Target, dUTP diphosphatase from Alphabaculovirus: MSSERDYEKKGTLSPLCCKIHLQRNAYMPKLITSKSAGYDLQTPVDFVIKARDSCAIDVGFRMELPLGVYAKIENHSTMTKHQIVVASDVVDNNNYKNNLRVNLFNHGKKSRHFKRGDKIAQIILKKYCIIPVIQVNALGLNCDEEKQEEETYV

Starting design, a 78-residue minibinder: HERKVDIFVELTLQQDPKTGKYDLRLEQKLYVDGEKRAKLKKSKDNIEDKDLVKVHIEFQDAAEKVKEEFLAEVDAEQ

Co-folded model of the target and the binder:
Amino acid sequence: MSSERDYEKKGTLSPLCCKIHLQRNAYMPKLITSKSAGYDLQTPVDFVIKARDSCAIDVGFRMELPLGVYAKIENHSTMTKHQIVVASDVVDNNNYKNNLRVNLFNHGKKSRHFKRGDKIAQIILKKYCIIPVIQVNALGLNCDEEKQEEETYV
Amino acid sequence: HERKVDIFVELTLQQDPKTGKYDLRLEQKLYVDGEKRAKLKKSKDNIEDKDLVKVHIEFQDAAEKVKEEFLAEVDAEQ
Repeated sequence: MSSERDYEKKGTLSPLCCKIHLQRNAYMPKLITSKSAGYDLQTPVDFVIKARDSCAIDVGFRMELPLGVYAKIENHSTMTKHQIVVASDVVDNNNYKNNLRVNLFNHGKKSRHFKRGDKIAQIILKKYCIIPVIQVNALGLNCDEEKQEEETYV
Repeated sequence: HERKVDIFVELTLQQDPKTGKYDLRLEQKLYVDGEKRAKLKKSKDNIEDKDLVKVHIEFQDAAEKVKEEFLAEVDAEQ
């Protein structure tokens, strides 16, 4: 009871929390010891991608990321060895009401068959910041240059 | 009919600003048709930076084992 001090209000002390809602047959994104950044995504269904065609795979889960973090869907070597790539996609903090979908393009000459549990992509969690964007009259100015430029306008 | 399975996982990471060490917490709740059937809770404090990935994977493996056992139980009930 008496342990509630102001330190819970400090931004640097706030915990980072990731929440996931898995549906039936969905796989958790998996961190692997041999990887430094990526979480493997596994397909919950069997599927086929015809040569030179695309498909979208619903991975069966929703993800709520902490403020200041986004997920980027990236290629996985298990697919790129078959010339199959993901369409790069960003999952932000506001997309927690929708399942993740992986868009795959088969640039290869053969149709490829995949089974439930196959690794089809990875996600990388990244920090971001929001910086005010303002309209200015010129770029590359500093305080002294701005004062000198204002005198020129007059 | 297919039983409705919902699994909720929360992973929480906090860093102590004084020591630079980490606290990691995982909570997993498993539901069938809206009723909670299983729960896993893992926590470890004062994790060194070099050990954080290892502890995360240990929690991940524990959660996967519980999920697999839970799904097998649900399937056996049908």

The site comprises the target's strand from Leu16 to Leu22, the loops on either side and Tyr39. The binder's first strand pairs with that strand through backbone hydrogen bonds, its N-terminus lies by target Arg24, and its helix covers target Lys30 and Leu31. All structures and outcomes here are computed predictions, untested by experiment.

Each trial is compared with the parent, the best design so far. Residues are the binder's unless marked as the target's.

Trial 1. What happens to binding when the binder carries E2D, V9L and Q60E?

Result: Predicted binding deteriorates sharply. The shorter Asp2 loses Glu2's salt bridge to target Arg24, and Arg3 and Val5 also let go of that arginine. Leu9 keeps its backbone bond to target Ile20 and touches target Leu22 as well as Met28. In the helix, Glu60 still hydrogen-bonds to target Leu31 but no longer rests against it. The lost contacts may outweigh the new one.

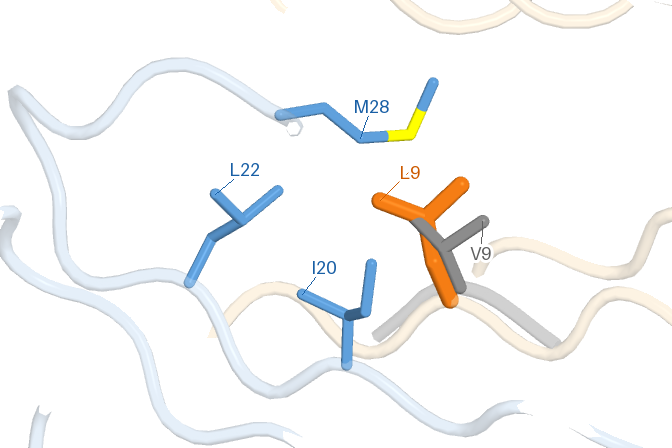
V9L beside target Ile20, Leu22 and Met28, with the old side chain gray, the new one orange and target residues blue. In every panel, a dashed line is a polar contact in that particular model; the description keeps to bonds found in a majority of the models.

Trial 2. Does the V5T, F8L, L13M variant represent an improvement?

Result: No, a large predicted regression. The more polar Thr5 only grazes target Arg24, which also loses Glu2's close contact and Arg3's hydrogen bond. Leu8 still meets target His21, though without Phe8's flat ring, and Met13 keeps the backbone bond to target Leu16. Strand pairing alone seems insufficient.

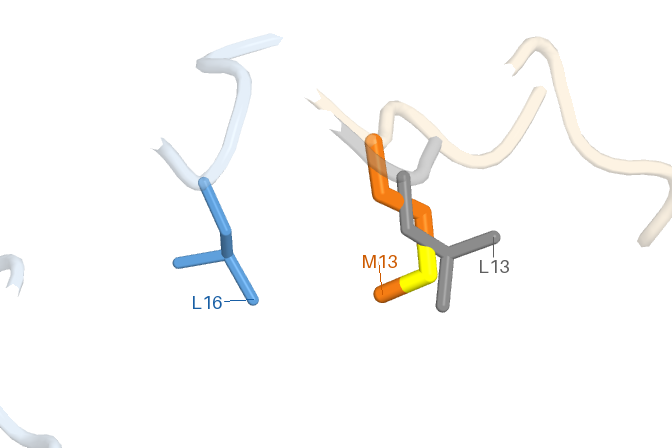
L13M beside target Leu16.

Trial 3. How does the E2Q, I7M, I57M variant fare against the parent?

Result: It fares about equally in the prediction, and the parent stays. Neutral Gln2 gives up the salt bridge to target Arg24, while the long, flexible Met7 reaches that arginine and retains target Leu22. In the helix, Met57 loses Ile57's snug fit against target Leu31 and Thr33. Gains and losses may cancel, or these contacts may matter little.

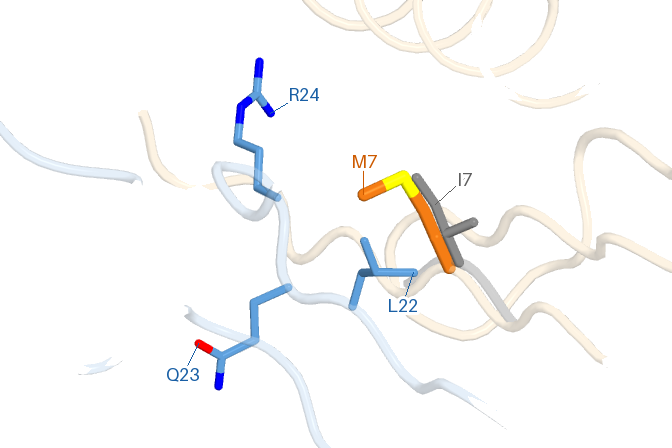
I7M with target Leu22, Gln23 and Arg24.

Trial 4. Suppose I7V, F8E and E10D were present. Would this be a poorer binder?

Result: Yes, a much poorer one, as modelled. Val7 and Glu8 keep their partners, target Leu22 and His21, but the shortened Asp10 leaves target Cys17 and touches only Lys19. Arg3 and Asp6 lose their hydrogen bonds to target Arg24 and His21, although Leu71 now meets the arginine. Three smaller side chains plausibly cover the target's strand less well.

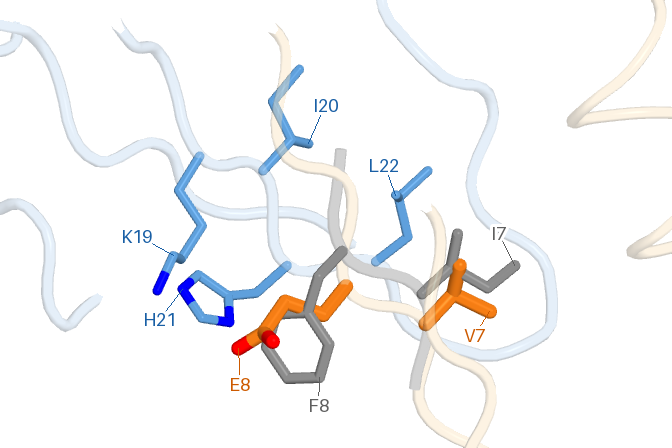
I7V and F8E along target Lys19, Ile20, His21 and Leu22.

Trial 5. Do E2R, F8L and Q60K strengthen binding?

Result: No, predicted binding gets far weaker. The variant cannot be placed reliably, so its contacts are unknown. Arg2 puts a positive charge where Glu2 paired with target Arg24, Lys60 puts another where Gln60 met target Lys30, and Leu8 removes the ring beside target His21. The trial cannot separate these effects.

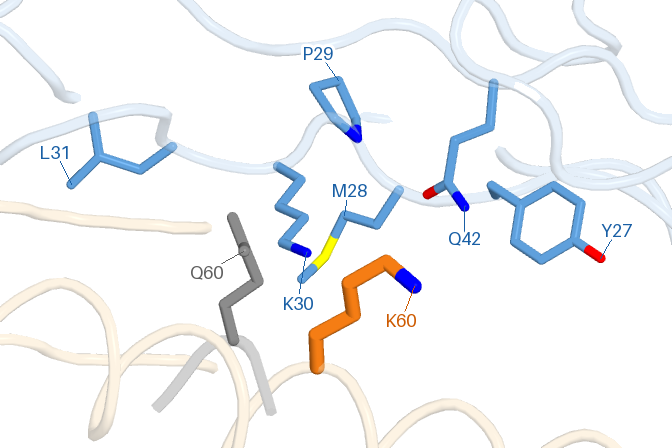
Q60K with target Tyr27 through Leu31 and Gln42.

Trial 6. What happens to binding with Q15R, E64Q and K67Q?

Result: Binding probably deteriorates, according to the prediction. Two helix edits remove charges: Gln64 loses Glu64's salt bridge to target Lys30, and Gln67 loses Lys67's hydrogen bond to the backbone of target Ala26. Only glancing contacts replace them, which may loosen the helix. At the strand's end, Arg15 drops Gln15's faint touch on target Leu13.

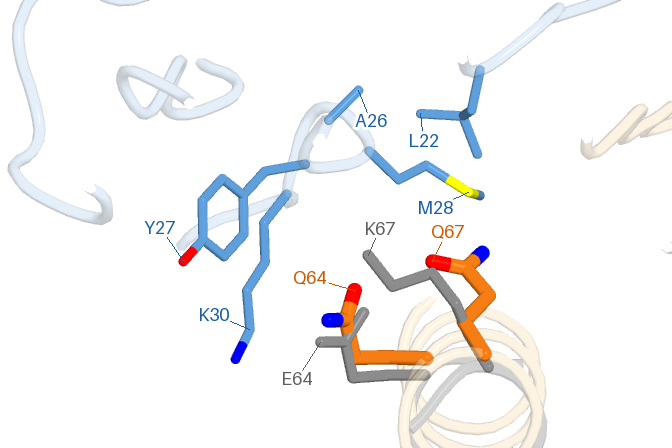
K67Q and E64Q near target Leu22, Ala26, Tyr27, Met28 and Lys30.

Trial 7. Is the V5T, E10K, Q14G variant an improvement?

Result: No, a large computed regression, with no trustworthy binding arrangement. In the parent, Val5 meets target Arg24, Glu10 lies against target Cys17 and Lys19, and Gln14 holds target Leu13 and Pro15. Lys10 could repel the target's lysine, while glycine removes a side chain and tends to destabilize strands.

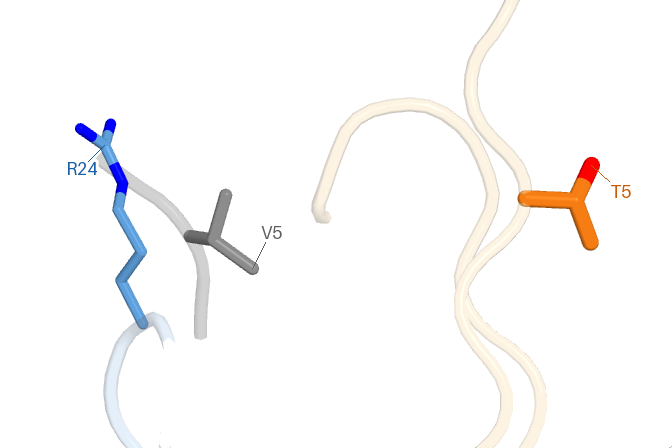
V5T near target Arg24, with the variant laid onto the parent's pose.

Trial 8. How does the E2R, T12V, H56Q variant compare with the parent?

Result: It is predicted to fare better and becomes the parent. Val12, a nonpolar residue well suited to strands, rests against target Cys17, whereas Thr12 met target Pro15. Gln56 keeps the contact with target Leu31 and hydrogen-bonds to target Tyr39, which His56 simply leaned on. Arg2 lies against target Arg24 despite their like charges, so the old salt bridge is dispensable here. No single edit can claim the gain.

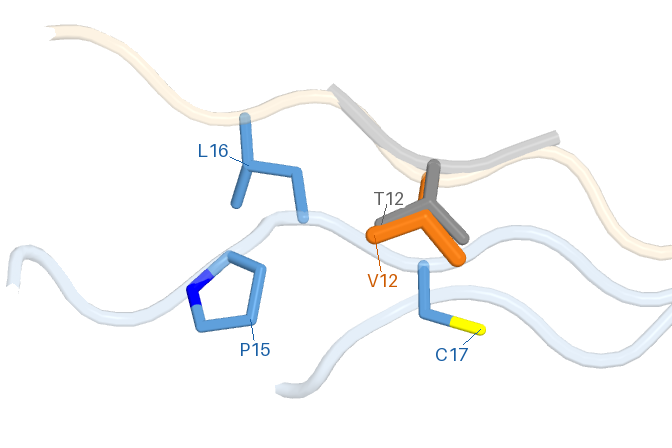
T12V beside target Pro15, Leu16 and Cys17.

Trial 9. Suppose L13M, Q60K and D75E were present. Would the binder become poorer?

Result: Yes, far poorer in the prediction, which finds no dependable placement. The parent's Leu13 pairs with target Leu16, Asp75 forms a salt bridge with target Arg24, and Gln60 contacts target Lys30 and the backbone of Leu31. As in trial 5, Lys60 may be repelled by the target's lysine, though Met13 has also appeared in an earlier setback.

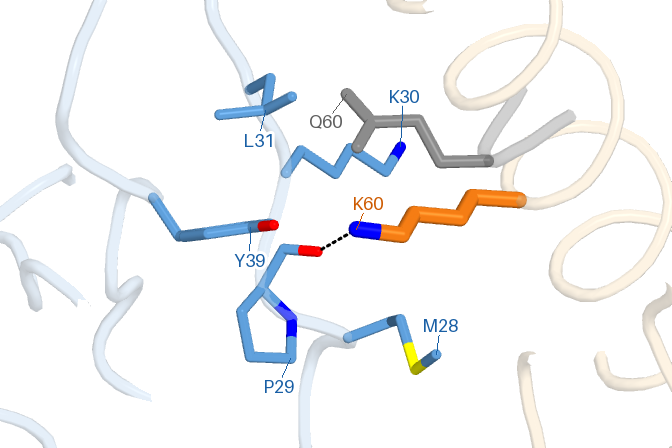
Q60K with target Met28 through Leu31 and Tyr39.

Trial 10. Do F8E, E10R and L13I strengthen binding?

Result: No, modelled binding gets much weaker. Glu8 merely brushes target Ile20 and His21, where Phe8 sat firmly against the histidine. Arg10 retains target Cys17 and Lys19 but brings a positive charge next to that lysine. Ile13 preserves the backbone bond to target Leu16. The missing ring and reversed charge are both plausible costs.

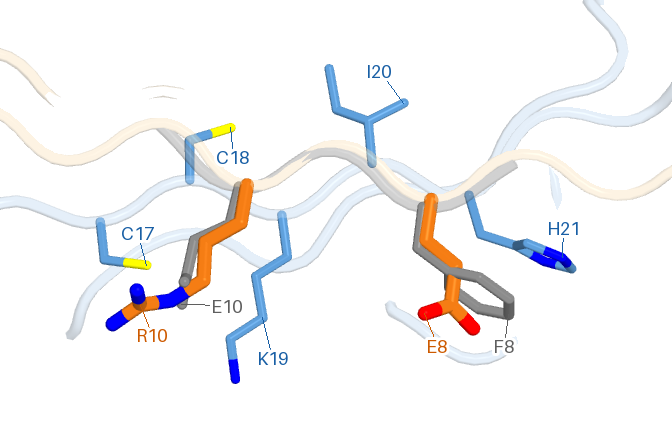
E10R and F8E along target Cys17 through His21.

Trial 11. What happens when the binder carries D6G, I7R and V9P?

Result: Predicted binding deteriorates greatly, and the binder's position becomes uncertain. Proline lacks the amide hydrogen used in strand pairing, so Pro9 probably disrupts the link to target Ile20. Gly6 removes the side chain that bonded to target His21, and Arg7 brings charge to a nonpolar contact with target Leu22.

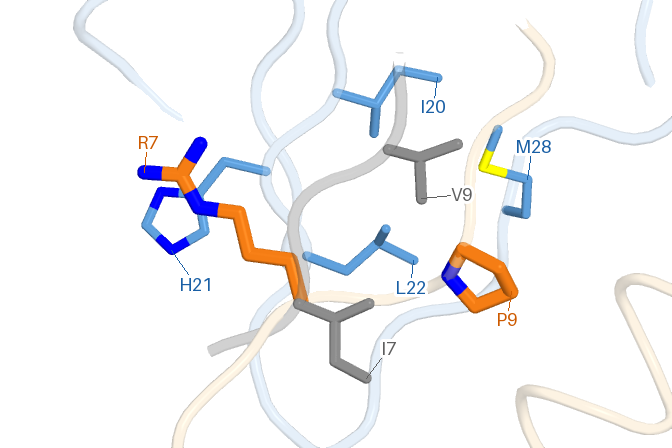
V9P and I7R near target Ile20, His21, Leu22 and Met28, with the variant laid onto the parent's pose.

Trial 12. Does the I7Y, V53D, Q56I variant represent an improvement?

Result: No, a predicted regression. Bulky Tyr7 extends beyond target Leu22 to Gln23 and Arg24, and Asp53 adds hydrogen bonding to target Ser34. However, Ile56 cannot make Gln56's hydrogen bond to target Tyr39, and Gln60 slips off target Lys30. The new contacts may come at the expense of the helix's fit.

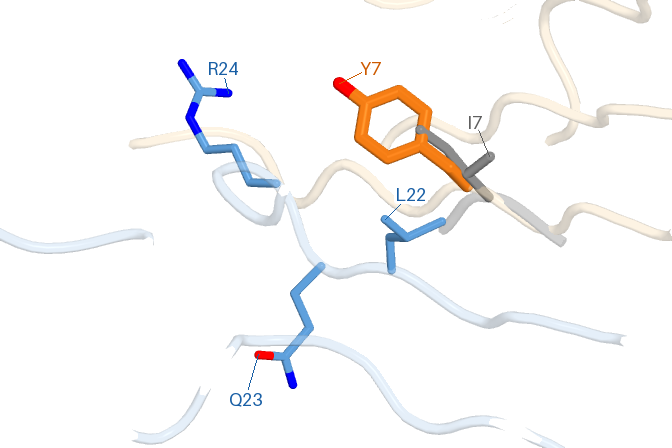
I7Y with target Leu22, Gln23 and Arg24.

Trial 13. How does the L11T, K67R, Q78E variant fare against the parent?

Result: It fares better in the prediction and becomes the parent. Thr11, a good strand former, keeps the backbone bond to target Cys18. Arg67 trades Lys67's hydrogen bond to target Ala26 for contact with target Met28, while Ile57 leaves target Leu31. At the C-terminus, where Gln78 had no lasting partner, Glu78 forms a salt bridge with target Arg24. That charge pairing may help, but it is not tested alone.

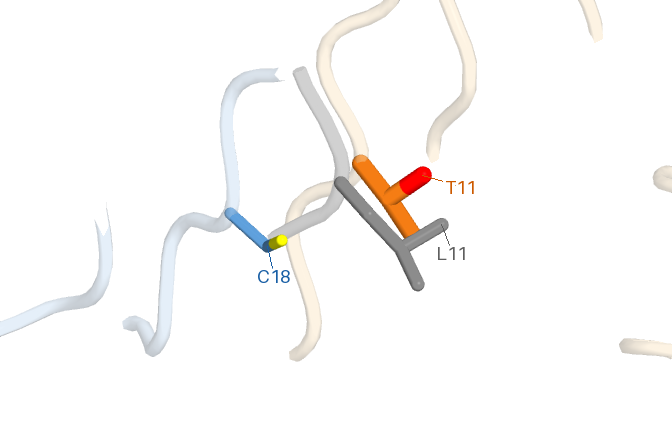
L11T beside target Cys18.

Trial 14. Suppose R3M, D49E and V53A were present. Would this be a poorer binder?

Result: No, it is predicted to be about as good, and the parent stays. Met3 keeps Arg3's backbone hydrogen bond to target Arg24. Neither acid at position 49 engages the target consistently. Small Ala53 settles against target Ser34, where Val53 only skimmed target Leu31 and Thr33. These positions seem to tolerate these changes.

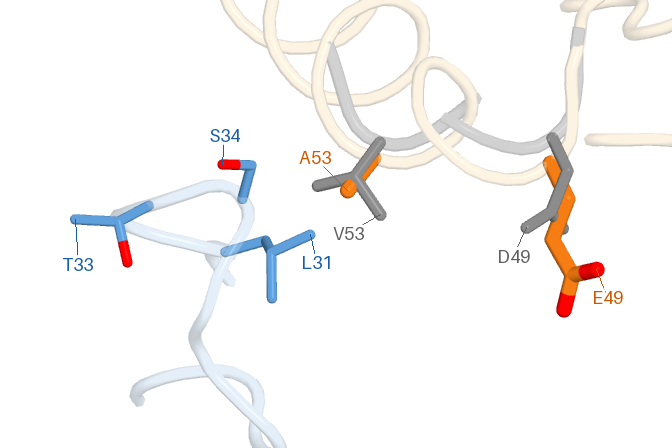
V53A and D49E, with target Leu31, Thr33 and Ser34.

Trial 15. Do F8H, L13N and V53L strengthen binding?

Result: No, computed binding gets weaker. His8 still meets target His21, Asn13 still pairs with target Leu16, and the larger Leu53 reaches target Thr33 and Ser36. The contacts do not explain the decline. One possibility is that the more polar residues at 8 and 13 support the strand less well.

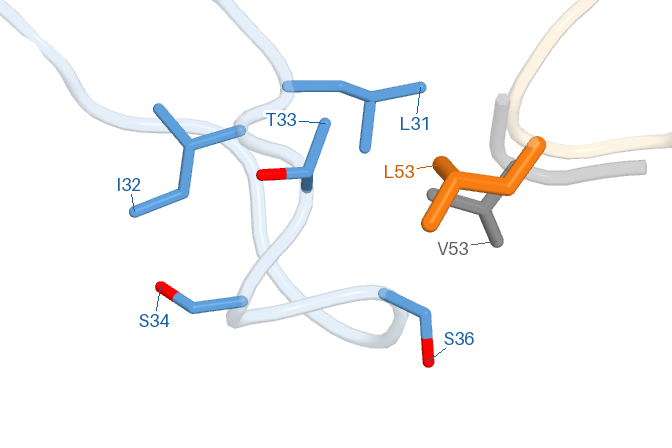
V53L near target Leu31 through Ser34 and Ser36.

Trial 16. What happens to binding with Q14F, E64D and V74D?

Result: Predicted binding deteriorates. Phe14 loses Gln14's hydrogen bond to the backbone of target Leu13 and only grazes target Pro15. Asp64 keeps the salt bridge to target Lys30, but Gln60 loses its close fit with target Leu31. Asp74 gains a salt bridge to target Arg24 as Glu78 loses its own, suggesting that the extra acid merely swaps the arginine's partner.

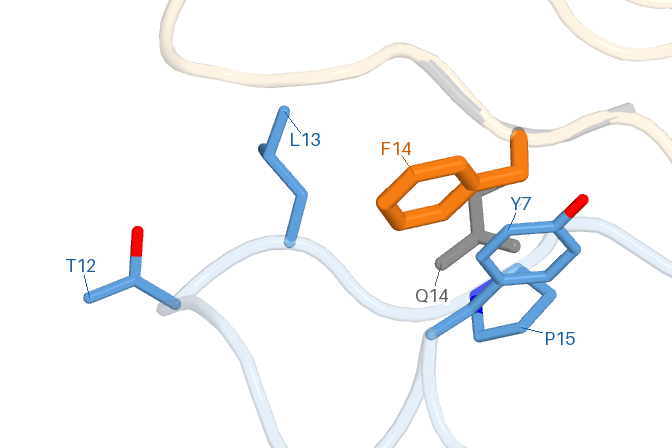
Q14F with target Tyr7, Thr12, Leu13 and Pro15.

Trial 17. Is the F8Q, Q15R, Q56Y variant an improvement?

Result: No, a modelled regression. Gln8 touches target Lys19 as well as His21, but Asp6 loses the histidine and Glu10 the lysine. Arg15 has less contact with target Leu13 than Gln15 does, while Tyr56 adds contact with target Tyr39. Phe8 may help keep its strand neighbours in place.

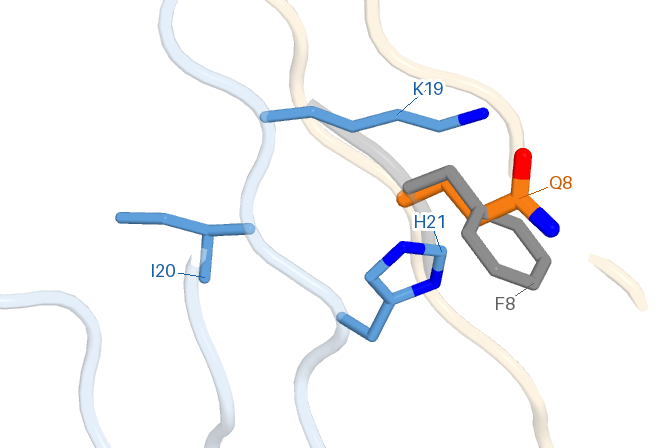
F8Q beside target Lys19, Ile20 and His21.

Trial 18. How does the R2W, I7L, F8N variant compare with the parent?

Result: It is predicted to fare much worse. Trp2 hardly reaches target Arg24, while Leu7 preserves the contacts with target Leu22 and Ile57 regains target Leu31. Small, polar Asn8 only skims target Ile20 and His21, and Asp6 also fits less closely against the histidine. Poor coverage of that residue is again a possible cause.

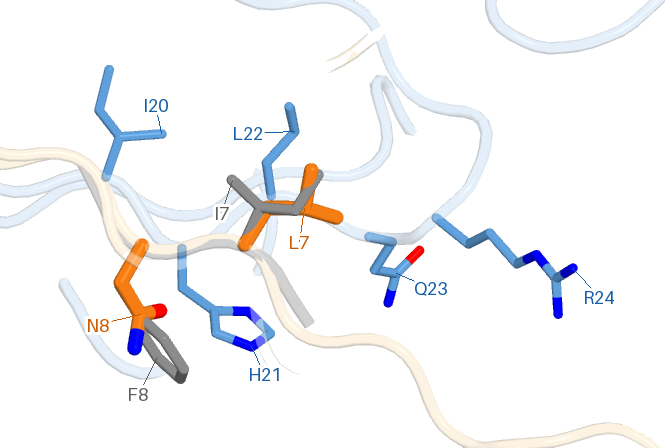
I7L and F8N along target Ile20 through Arg24.

Trial 19. Suppose R2W, D6V and Q56I were present. Would the binder become poorer?

Result: Yes, poorer by prediction. Trp2 does not keep Arg2's contact with target Arg24. Val6 still touches target His21 but cannot make Asp6's hydrogen bond, and Ile56 retains target Leu31. The lost contacts near the N-terminus may account for the decline.

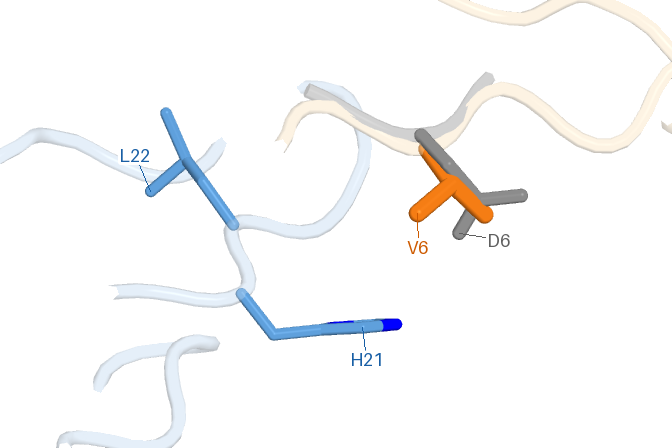
D6V beside target His21 and Leu22.

The best design overall comes from trial 13 and carries E2R, L11T, T12V, H56Q, K67R and Q78E. Its interface is modelled with confidence, and it is predicted to bind far better than the starting design.

Final design: HRRKVDIFVETVLQQDPKTGKYDLRLEQKLYVDGEKRAKLKKSKDNIEDKDLVKVQIEFQDAAEKVREEFLAEVDAEE

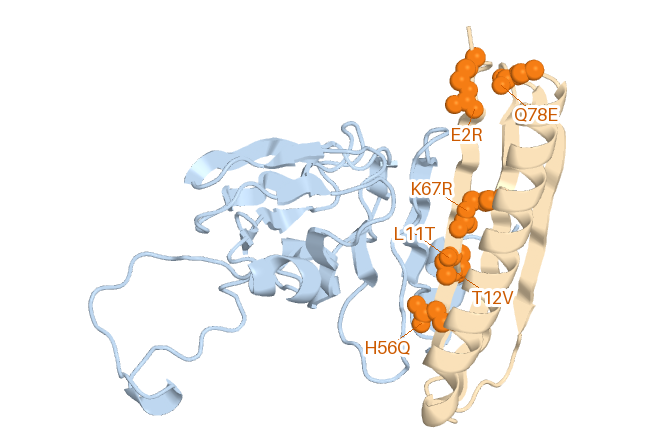
The whole final complex, with the target pale blue, the binder pale orange and side chains that differ from the start as orange spheres.

Because every trial combines edits, preferences at single positions remain inferences. The predictions favor an intact strand whose positions 7, 9, 11 and 13 pair with target Leu22, Ile20, Cys18 and Leu16. Isoleucine or methionine suits position 7, with valine at 9 and 12, threonine at 11 and leucine at 13. Between these, the predictions favor Asp6 and aromatic Phe8 at target His21, Glu10 beside target Lys19, and Gln14 bonding to the backbone of target Leu13. Every variant replacing Phe8 does worse.

On the helix, they favor glutamines at 56 and 60 against target Leu31, acidic Glu64 at target Lys30, and Arg67 against target Met28. Target Arg24 is best served by nonpolar Val5, the backbone bond from position 3, and the acids Asp75 and Glu78. Position 2 need not be acidic, and positions 3, 49 and 53 allow some change.

The predictions argue against proline or glycine in the pairing strand, positive charge at 10 or 60 beside the target's lysines, and giving up the hydrogen bonds of Asp6 or Gln14 for a hydrophobic side chain.